Interviewer: The target is a DUF721 domain-containing protein, and the site is a mostly helical surface with adjoining loops.

Its sequence: MSKKITNLANFTPKGALGQLFTQARALNELNAQLANYLPDTFKSLSLCAINGNTATFVTNNQALAFRAQKQPAVLLDILQQIESLTEINKIVVKVDLKEN

The starting antibody Fv, numbered sequentially along each chain: VH: EVQLVESGGGLVQPGGSLRLSCAASGFNLSYYEMNWVRQAPGKGLEWVGEIYTIPDEVTTHYAESVKGRFTISRDDSKNSLYLQMNSLKTEDTAVYYCARLDIPVKGISGDSHRYKPWGQGTTVTVSS VL: DIVMTQTPLSLSVTPGQPASISCKSSQSLVDDYDIVFFNWVLQKPGQSPQRLIYEVSKRYSGVPDRFSGSGSGTDFTLKISRVEAEDVGVYYCMQFESPITFGQGTKLEIK

Modelled complex:
């Protein structure tokens, strides 16, 4: 992915890099768990942020992003299978057009 | 078991109004895109409009033929979808279906033969 | 809006013979990573529509394997390898990338 998690903008200078790695590592671990539950149709989705009770997914498939955010129950039901994500109640799906 | 039951159809004069209801059971309709689709006598299926939520914002879209005259809403406490039809025209005569048109997901939106994504329809007749 | 055009609009088939229905979209449907939101729907006489094929070629549960779908871009096809009496009805293609649109329907009859 070409984008970093932007929710870290308020980090103190000394802790910013360590906290960035910790959040990236946590997201990688959550995505590995999600891979056990995501159906083939959704396999291009990756969890890229958690803010409060909102999970943000990213995909480079515009049609999937459009359809998936119109029926959030599918992703919400999948997130319920992961203990640390059971309080998520909102889904955002973004398109990440590969740009580097 | 997913079920959709339409009601509220009837005979109405041109220029009149009518409100259709769709009662959903077996799922929480606020987490799904819901659609109204109609079929004029002897004609094909025509999409009427949609309603869905993208976090905290209820969004609706309409076919051009009904835009400005029809309004889709829902009542989450009754798990019900509505179609308010105003300024009715004779060309609005049709059977009206509500539908849940999902991305199919194994074990969720299902291969089950008991899953019925279309209701039975309710008939609206607009004539003088 | 994406216009979906079906041919033929009516088809009369001897039982046991194949049938083929074409659907063309006015724009290429997005085909990113093998996902195209294109379905076939069947409406049997006197019934509401029912699911048949999703993602161009995938059968819903309970749909006999004599039904097959294919296509990409703007050109899509539904085939029935051996038509049976229960296959009578009107077949619609639909796309649901945005906004949802249907083909005009193809009426299948047994002759």
């Amino acid at each position: 992915m070409s984008k970093k998690i932007t929710n870290l903008a308020n980090f103190t200078p000394k802790g910013a890099l360590g906290q960035l790695f910790t959040q990236a590592r946590a997201l990688n671990e959550l995505n590995a768990q999600l891979a056990n539950y995501l159906p083939d149709t959704f396999k291009s989705l990756s969890l890229c942020a958690i803010n409060g009770n909102t999970a943000t997914f990213v995909t480079n498939n515009q049609a999937l992003a459009f359809r998936a955010q119109k029926q959030p129950a599918v992703l919400l039901d999948i997130l319920q299978q992961i203990e640390s994500l059971t309080e998520i109640n909102k889904i955002v799906v973004k398109v990440d057009l590969k740009e580097n | 078991e997913v079920q959709l039951v339409e009601s509220g159809g009837g005979l109405v004069q041109p220029g009149g109004s009518l409100r259709l209801s769709c009662a959903a059971s077996g799922f929480n309709l606020s987490y799904y895109e819901m659609n109204w689709v109609r079929q004029a006598p002897g004609k094909g299926l025509e999409w009427v409009g949609e309603i869905y939520t993208i976090p905290d914002e209820v969004t609706t879209h309409y076919a051009e033929s009904v835009k400005g005259r029809f309004t889709i809403s829902r009542d989450d406490s009754k798990n019900s979808l509505y179609l308010q039809m105003n300024s009715l025209k004779t060309e609005d005569t049709a059977v009206y279906y509500c539908a849940r048109l999902d991305i199919p997901v194994k074990g969720i939106s299902g291969d089950s033969h008991r899953y019925k994504p279309w209701g039975q329809g309710t008939t609206v007749t607009v004539s003088s | 809006d994406i216009v979906m055009t079906q041919t033929p609009l009516s088809l009369s088939v001897t039982p046991g013979q194949p049938a083929s229905i074409s659907c063309k979209s006015s724009q290429s449907l997005v085909d990113d990573y093998d996902i195209v939101f294109f379905n076939w729907v069947l409406q049997k006489p006197g019934q509401s529509p029912q699911r048949l094929i999703y993602e161009v070629s995938k059968r819903y549960s309970g749909v006999p394997d004599r039904f097959s779908g294919s296509g990409s871009g703007t050109d899509f096809t539904l085939k029935i390898s051996r038509v049976e009496a229960e296959d009578v009805g009107v077949y619609y293609c639909m796309q649901f990338e945005s906004p949802i649109t249907f083909g005009q329907g193809t009426k299948l009859e047994i002759k």

What can we learn by changing it?

Designer: How binding is expected to shift, since all structures and outcomes here are computed, not measured. Each candidate is built on the best design so far, the template, and compared with it.

Interviewer: What happens with VH Tyr31Phe, Glu50Leu and Ile54Met?

Designer: They are predicted to be deleterious. In the template, VH Tyr31 lies against target Ala73 and Leu76, VH Ile54 meets target Gln69, and VH Glu50 forms a salt bridge with target Lys70. The candidate has no reliable model, but leucine cannot pair with lysine's charge, a plausible cost.

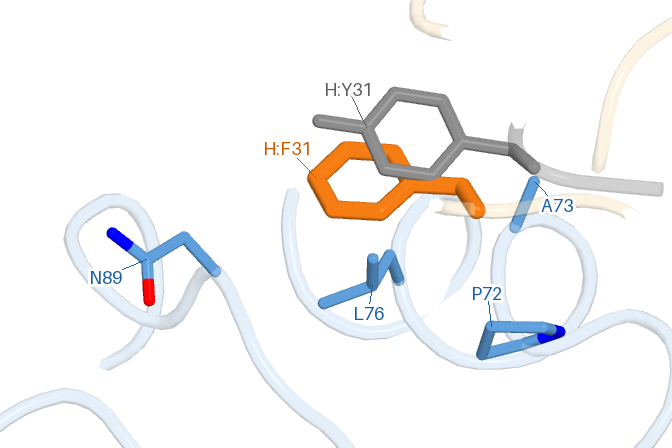
VH Tyr31Phe, with the old side chain gray, the new one orange, and target Pro72, Ala73 and Leu76 blue. Here and below, any dashes link polar atoms that lie close in one sampled model; some don't hold up in repeat predictions, and the text doesn't count them.

Interviewer: And VH Glu33Asp with Glu50Trp?

Designer: That pair is computed to be unfavorable. VH Glu33 forms salt bridges with target Arg67 and Lys70. The new arrangement is uncertain, but aspartate may be too short to reach both, while tryptophan replaces the other acid with bulk.

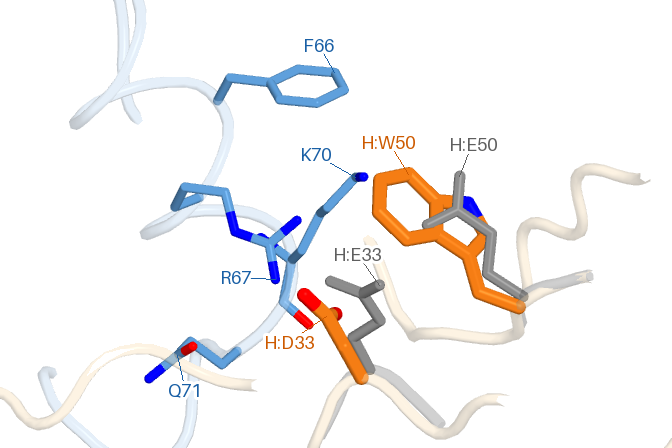
VH Glu33Asp and Glu50Trp, overlaid on the template's pose by target Arg67 and Lys70.

Interviewer: What about VH Glu33Arg with VL Phe37Asn?

Designer: The effect is predicted to be deleterious, with no dependable structure. Arginine probably repels target Arg67 and Lys70, and asparagine lacks the ring that rests on target Ala63, Leu64 and Arg67.

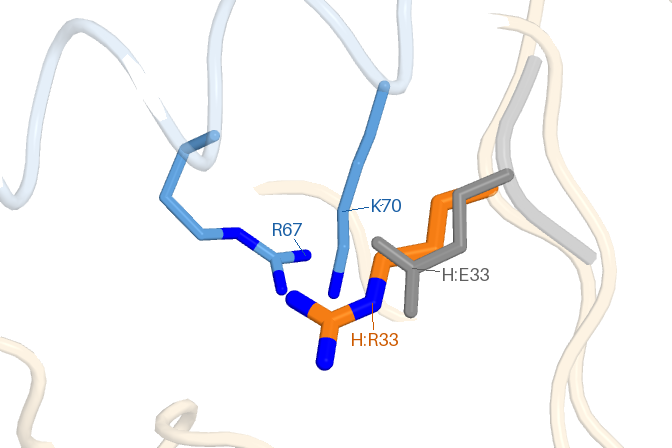
VH Glu33Arg, overlaid on the template's pose by target Arg67 and Lys70.

Interviewer: How do VH Glu33Ala and VL Glu97Ser fare?

Designer: They are computed to be unfavorable, and the placement is unresolved. VL Glu97 only grazes target Phe66, so the likelier cause is alanine's inability to form the salt bridges of VH Glu33.

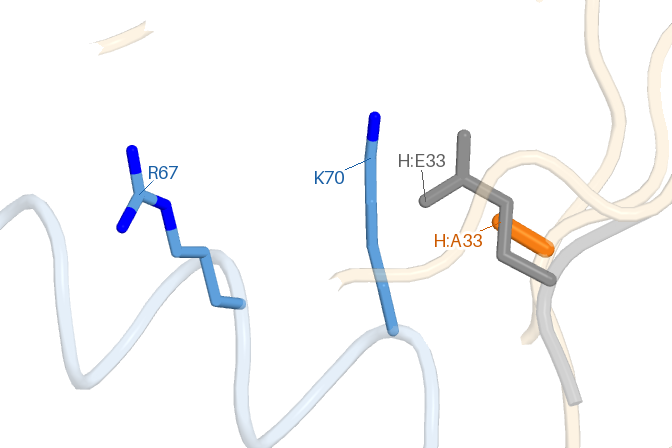
VH Glu33Ala beside target Arg67 and Lys70.

Interviewer: And VH Ile103His with VL Ser98Tyr?

Designer: This candidate is predicted to be deleterious. VH Ile103 nestles against target Phe42, Arg67 and Gln71, and VL Ser98 against target Phe66. Polar histidine may suit the first spot poorly, or tyrosine may crowd the second, but no trustworthy model shows which.

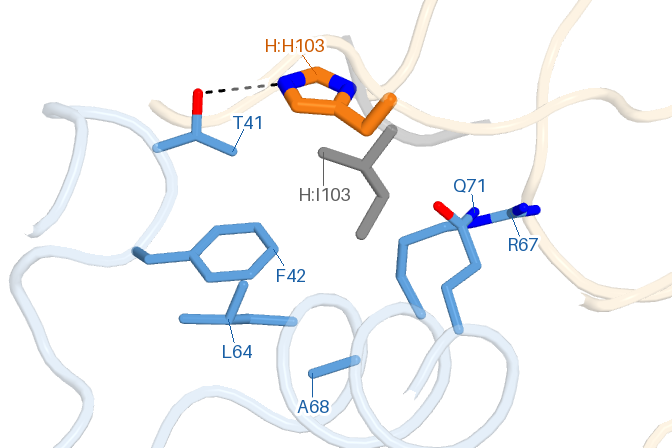
VH Ile103His among target Phe42, Arg67 and Gln71.

Interviewer: What of VH Tyr31Ser and Tyr32Leu with VL Tyr33His?

Designer: Together they are computed to be unfavorable. Both VH tyrosines cover target Ala73, while VL Tyr33 meets target Asn60. Smaller side chains may bury less surface, though the new contacts are unknown.

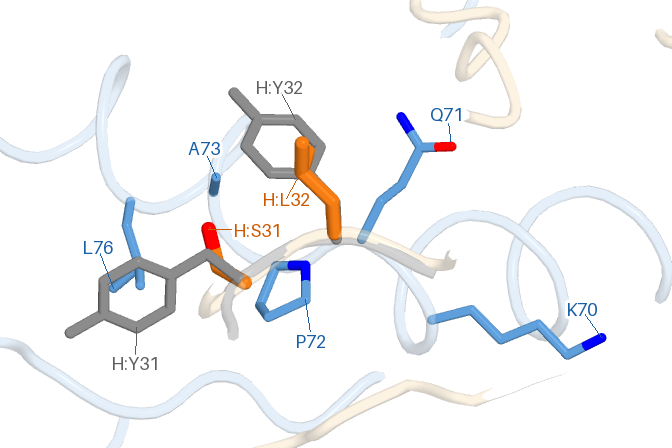
VH Tyr31Ser and Tyr32Leu, overlaid on the template's pose by target Ala73 and Leu76.

Interviewer: And VH Tyr31Leu with Ile108Arg?

Designer: These are predicted to be beneficial, and both enter the template. VH Leu31 loses a backbone hydrogen bond to target Ala73 but still lies against Ala73 and Leu76, and adds Pro72. An aliphatic side chain plausibly suits that nonpolar patch. VH Ile108 skims target Asp77 and Ile78, whereas arginine finds no lasting partner. Neither substitution can take the credit alone.

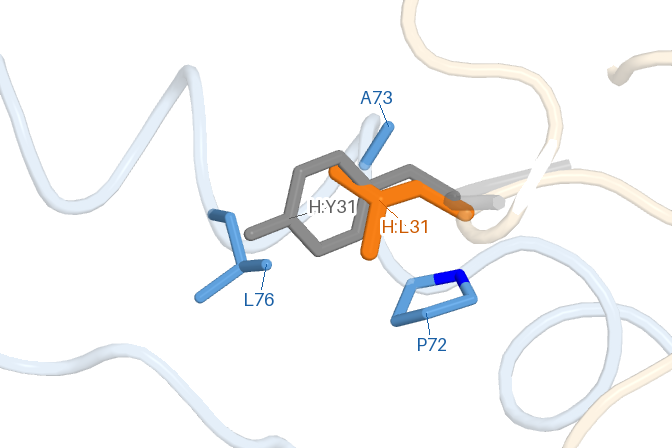
VH Tyr31Leu beside target Pro72, Ala73 and Leu76.

Interviewer: What comes of VH Tyr52Trp with VL Tyr33Ser?

Designer: The pair is predicted to be neutral, so the template stays. Tryptophan keeps contact with target Lys70 and adds Gln69. Serine trades tyrosine's hydrogen bonds to target Asn60, and its packing there, for a hydrogen bond to target Asn61. Gains and losses may cancel.

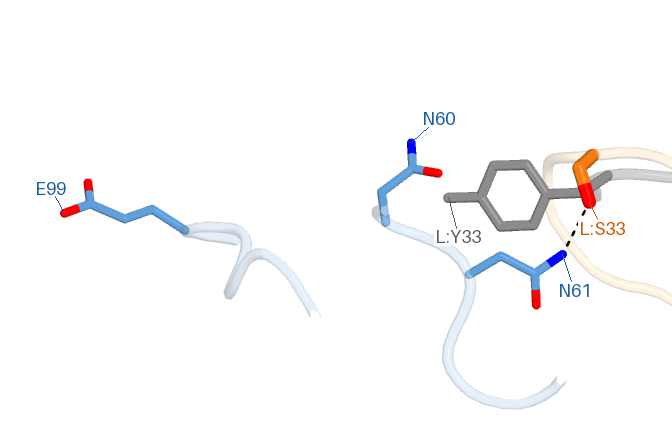
VL Tyr33Ser beside target Asn60 and Asn61.

Interviewer: And VH Leu31Tyr with Thr53Ser?

Designer: That is computed to be unfavorable. Tyrosine regains the backbone bond to target Ala73 but gives up Pro72, and VL Ile35 loses target Leu64. VH position 53 only brushes target Gln69 either way, which suggests the lost packing matters more.

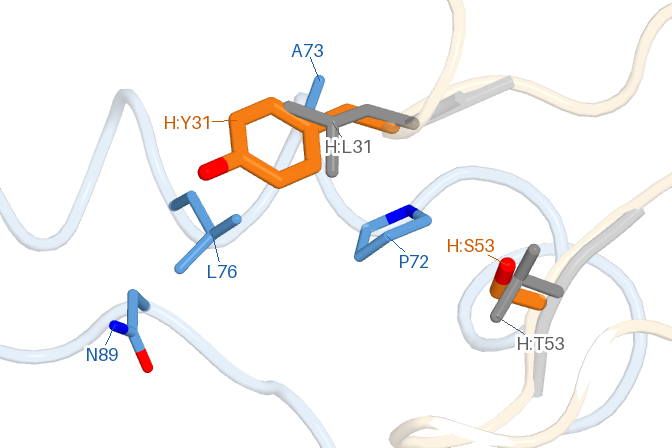
VH Leu31Tyr and Thr53Ser, with target Pro72, Ala73 and Leu76.

Interviewer: How about VH Leu31Ile and Tyr52Gln with VL Ser98Met?

Designer: They are predicted to be strongly deleterious, and the complex cannot be modelled with confidence. Glutamine removes the ring lying against target Lys70, methionine adds bulk near that lysine, and isoleucine reshapes the side chain facing target Pro72. Any of these could contribute.

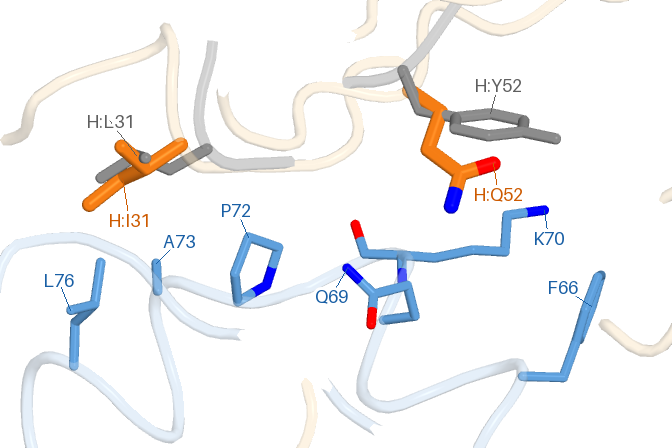
VH Leu31Ile and Tyr52Gln, with target Lys70, Pro72 and Ala73.

Interviewer: And VH Leu31Ile and Tyr52Trp with VL Glu97Gln?

Designer: This set is computed to be unfavorable. Tryptophan spreads across target Phe66, Gln69 and Lys70, but VH Ile31, like tyrosine, makes the backbone bond to target Ala73 and misses Pro72. VL Gln97 loses faint contacts, and VH Ile103 leaves target Thr41. Since the tryptophan also appears in a neutral candidate, suspicion leans toward VH Ile31.

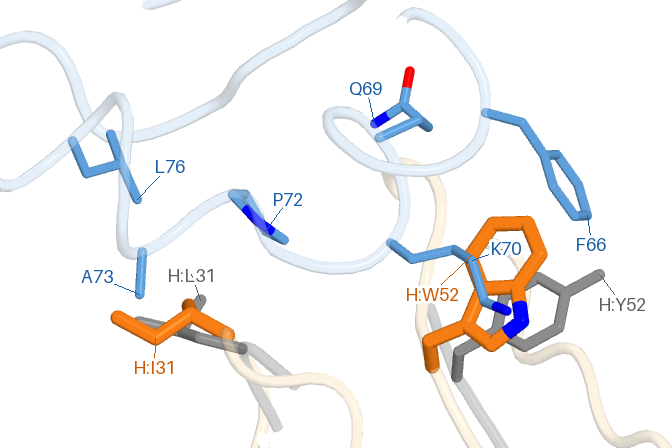
VH Leu31Ile and Tyr52Trp, with target Phe66, Lys70 and Pro72.

Interviewer: What about VH Glu33Tyr with Ile103Ser?

Designer: They are computed to be unfavorable by a wide margin. No clear arrangement emerges, but tyrosine lacks the charge to pair with target Arg67 and Lys70, and serine probably leaves a gap by target Thr41 and Phe42.

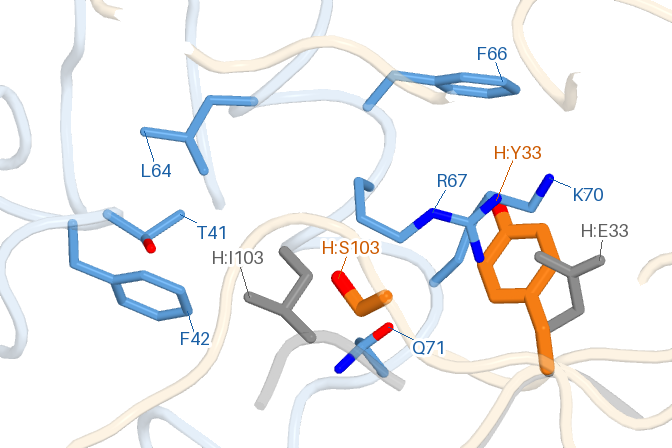
VH Glu33Tyr and Ile103Ser, overlaid on the template's pose by target Phe42, Arg67 and Lys70.

Interviewer: And VH Val105Pro with VL Glu97Thr?

Designer: This candidate is computed to be favorable and becomes the template. Proline exchanges valine's packing against target Val74 for glancing contact with Tyr37 and Pro39, while VL position 97 stays peripheral. That explains little, but proline may reshape its loop: VH Leu101 gains a backbone hydrogen bond to target Gln71, and VH Ile103 swaps target Thr41 for Pro39. VH Ile54 also reaches target Lys70.

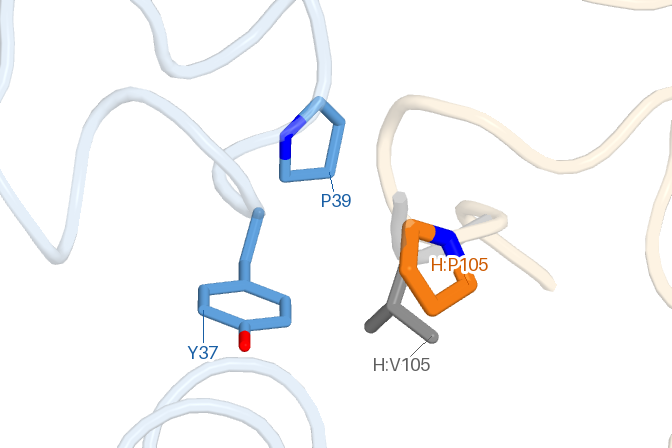
VH Val105Pro near target Tyr37 and Pro39, with the old binder overlaid on the new pose.

Interviewer: What do VH Pro55Asp and Leu101Glu do with VL Tyr33Asp?

Designer: They are predicted to be beneficial, and all are carried forward. VL Asp33 hydrogen-bonds to target Asn61, where the template's tyrosine has no stable contact. VH Asp55 loses proline's slight touch on target Lys90, and VH Glu101 merely skirts target Arg67 and Gln71, without the backbone bond. Elsewhere, VH Tyr32 gains a hydrogen bond to target Asp77. The new bonds may help, as may negative charge near the target's basic residues.

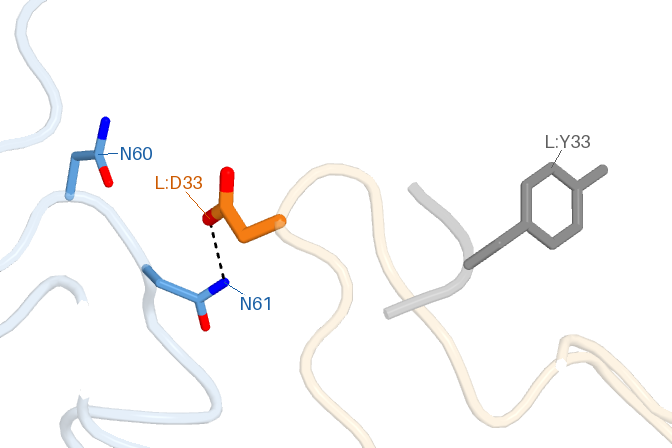
VL Tyr33Asp near target Asn60 and Asn61, with the old binder overlaid on the new pose.

Interviewer: And VL Phe96Trp with Ser98Thr?

Designer: The pair is predicted to be deleterious. Tryptophan keeps phenylalanine's packing and backbone bond with target Arg67, and threonine turns a light touch on target Lys70 into a hydrogen bond. However, VH Tyr32 loses its bond to target Asp77, VL Glu55 its bond to target Asp40, and VL Phe37 its contact with target Ala63. The added bulk may nudge the interface out of place.

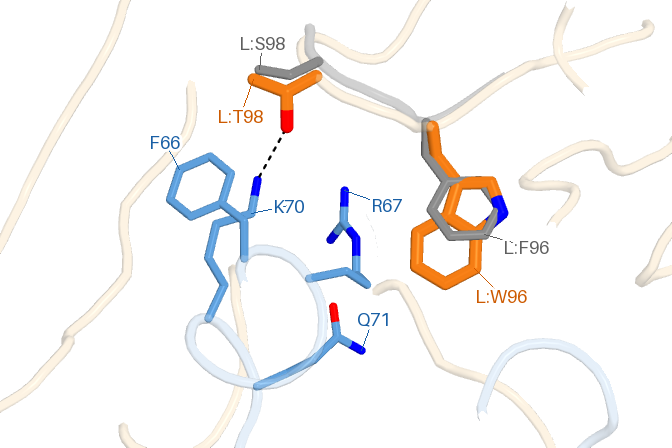
VL Phe96Trp and Ser98Thr beside target Arg67 and Lys70.

Interviewer: Which design comes out best overall?

Designer: The one with VH Tyr31Leu, Pro55Asp, Leu101Glu, Val105Pro and Ile108Arg, plus VL Tyr33Asp and Glu97Thr. It is computed to be far more favorable than the start, with a confidently modelled interface.

Its sequence: VH: EVQLVESGGGLVQPGGSLRLSCAASGFNLSLYEMNWVRQAPGKGLEWVGEIYTIDDEVTTHYAESVKGRFTISRDDSKNSLYLQMNSLKTEDTAVYYCAREDIPPKGRSGDSHRYKPWGQGTTVTVSS VL: DIVMTQTPLSLSVTPGQPASISCKSSQSLVDDDDIVFFNWVLQKPGQSPQRLIYEVSKRYSGVPDRFSGSGSGTDFTLKISRVEAEDVGVYYCMQFTSPITFGQGTKLEIK

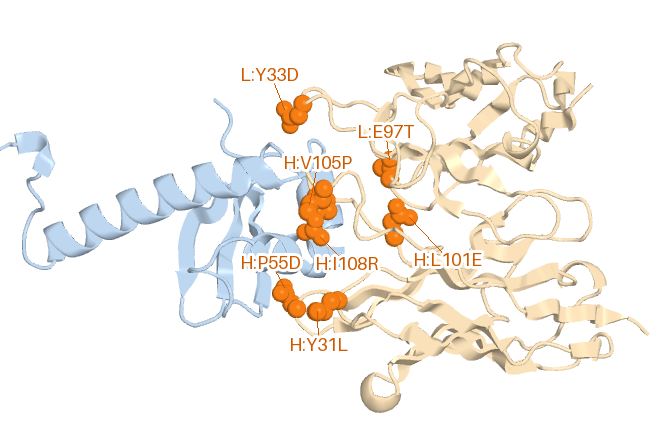
The final complex, with the target pale blue, the binder pale orange and the substituted side chains as orange spheres.

Interviewer: So what does this target want from a binder?

Designer: The predictions favor glutamates at VH 33 and 50, both pairing with target Lys70 and the first also with Arg67. Around these they favor nonpolar packing from VH Ile103 and aromatic rings at VH 52, VL 37 and VL 96. Leucine at VH 31 appears to suit target Pro72, Ala73 and Leu76, while proline at VH 105 and aspartate at VL 33, facing target Asn61, accompany further gains.

They argue against replacing those glutamates, putting polar side chains at VH 103, removing the VH 52 ring, or enlarging VL 96 and 98 together. Because the substitutions all come in groups, each single-position preference remains an inference.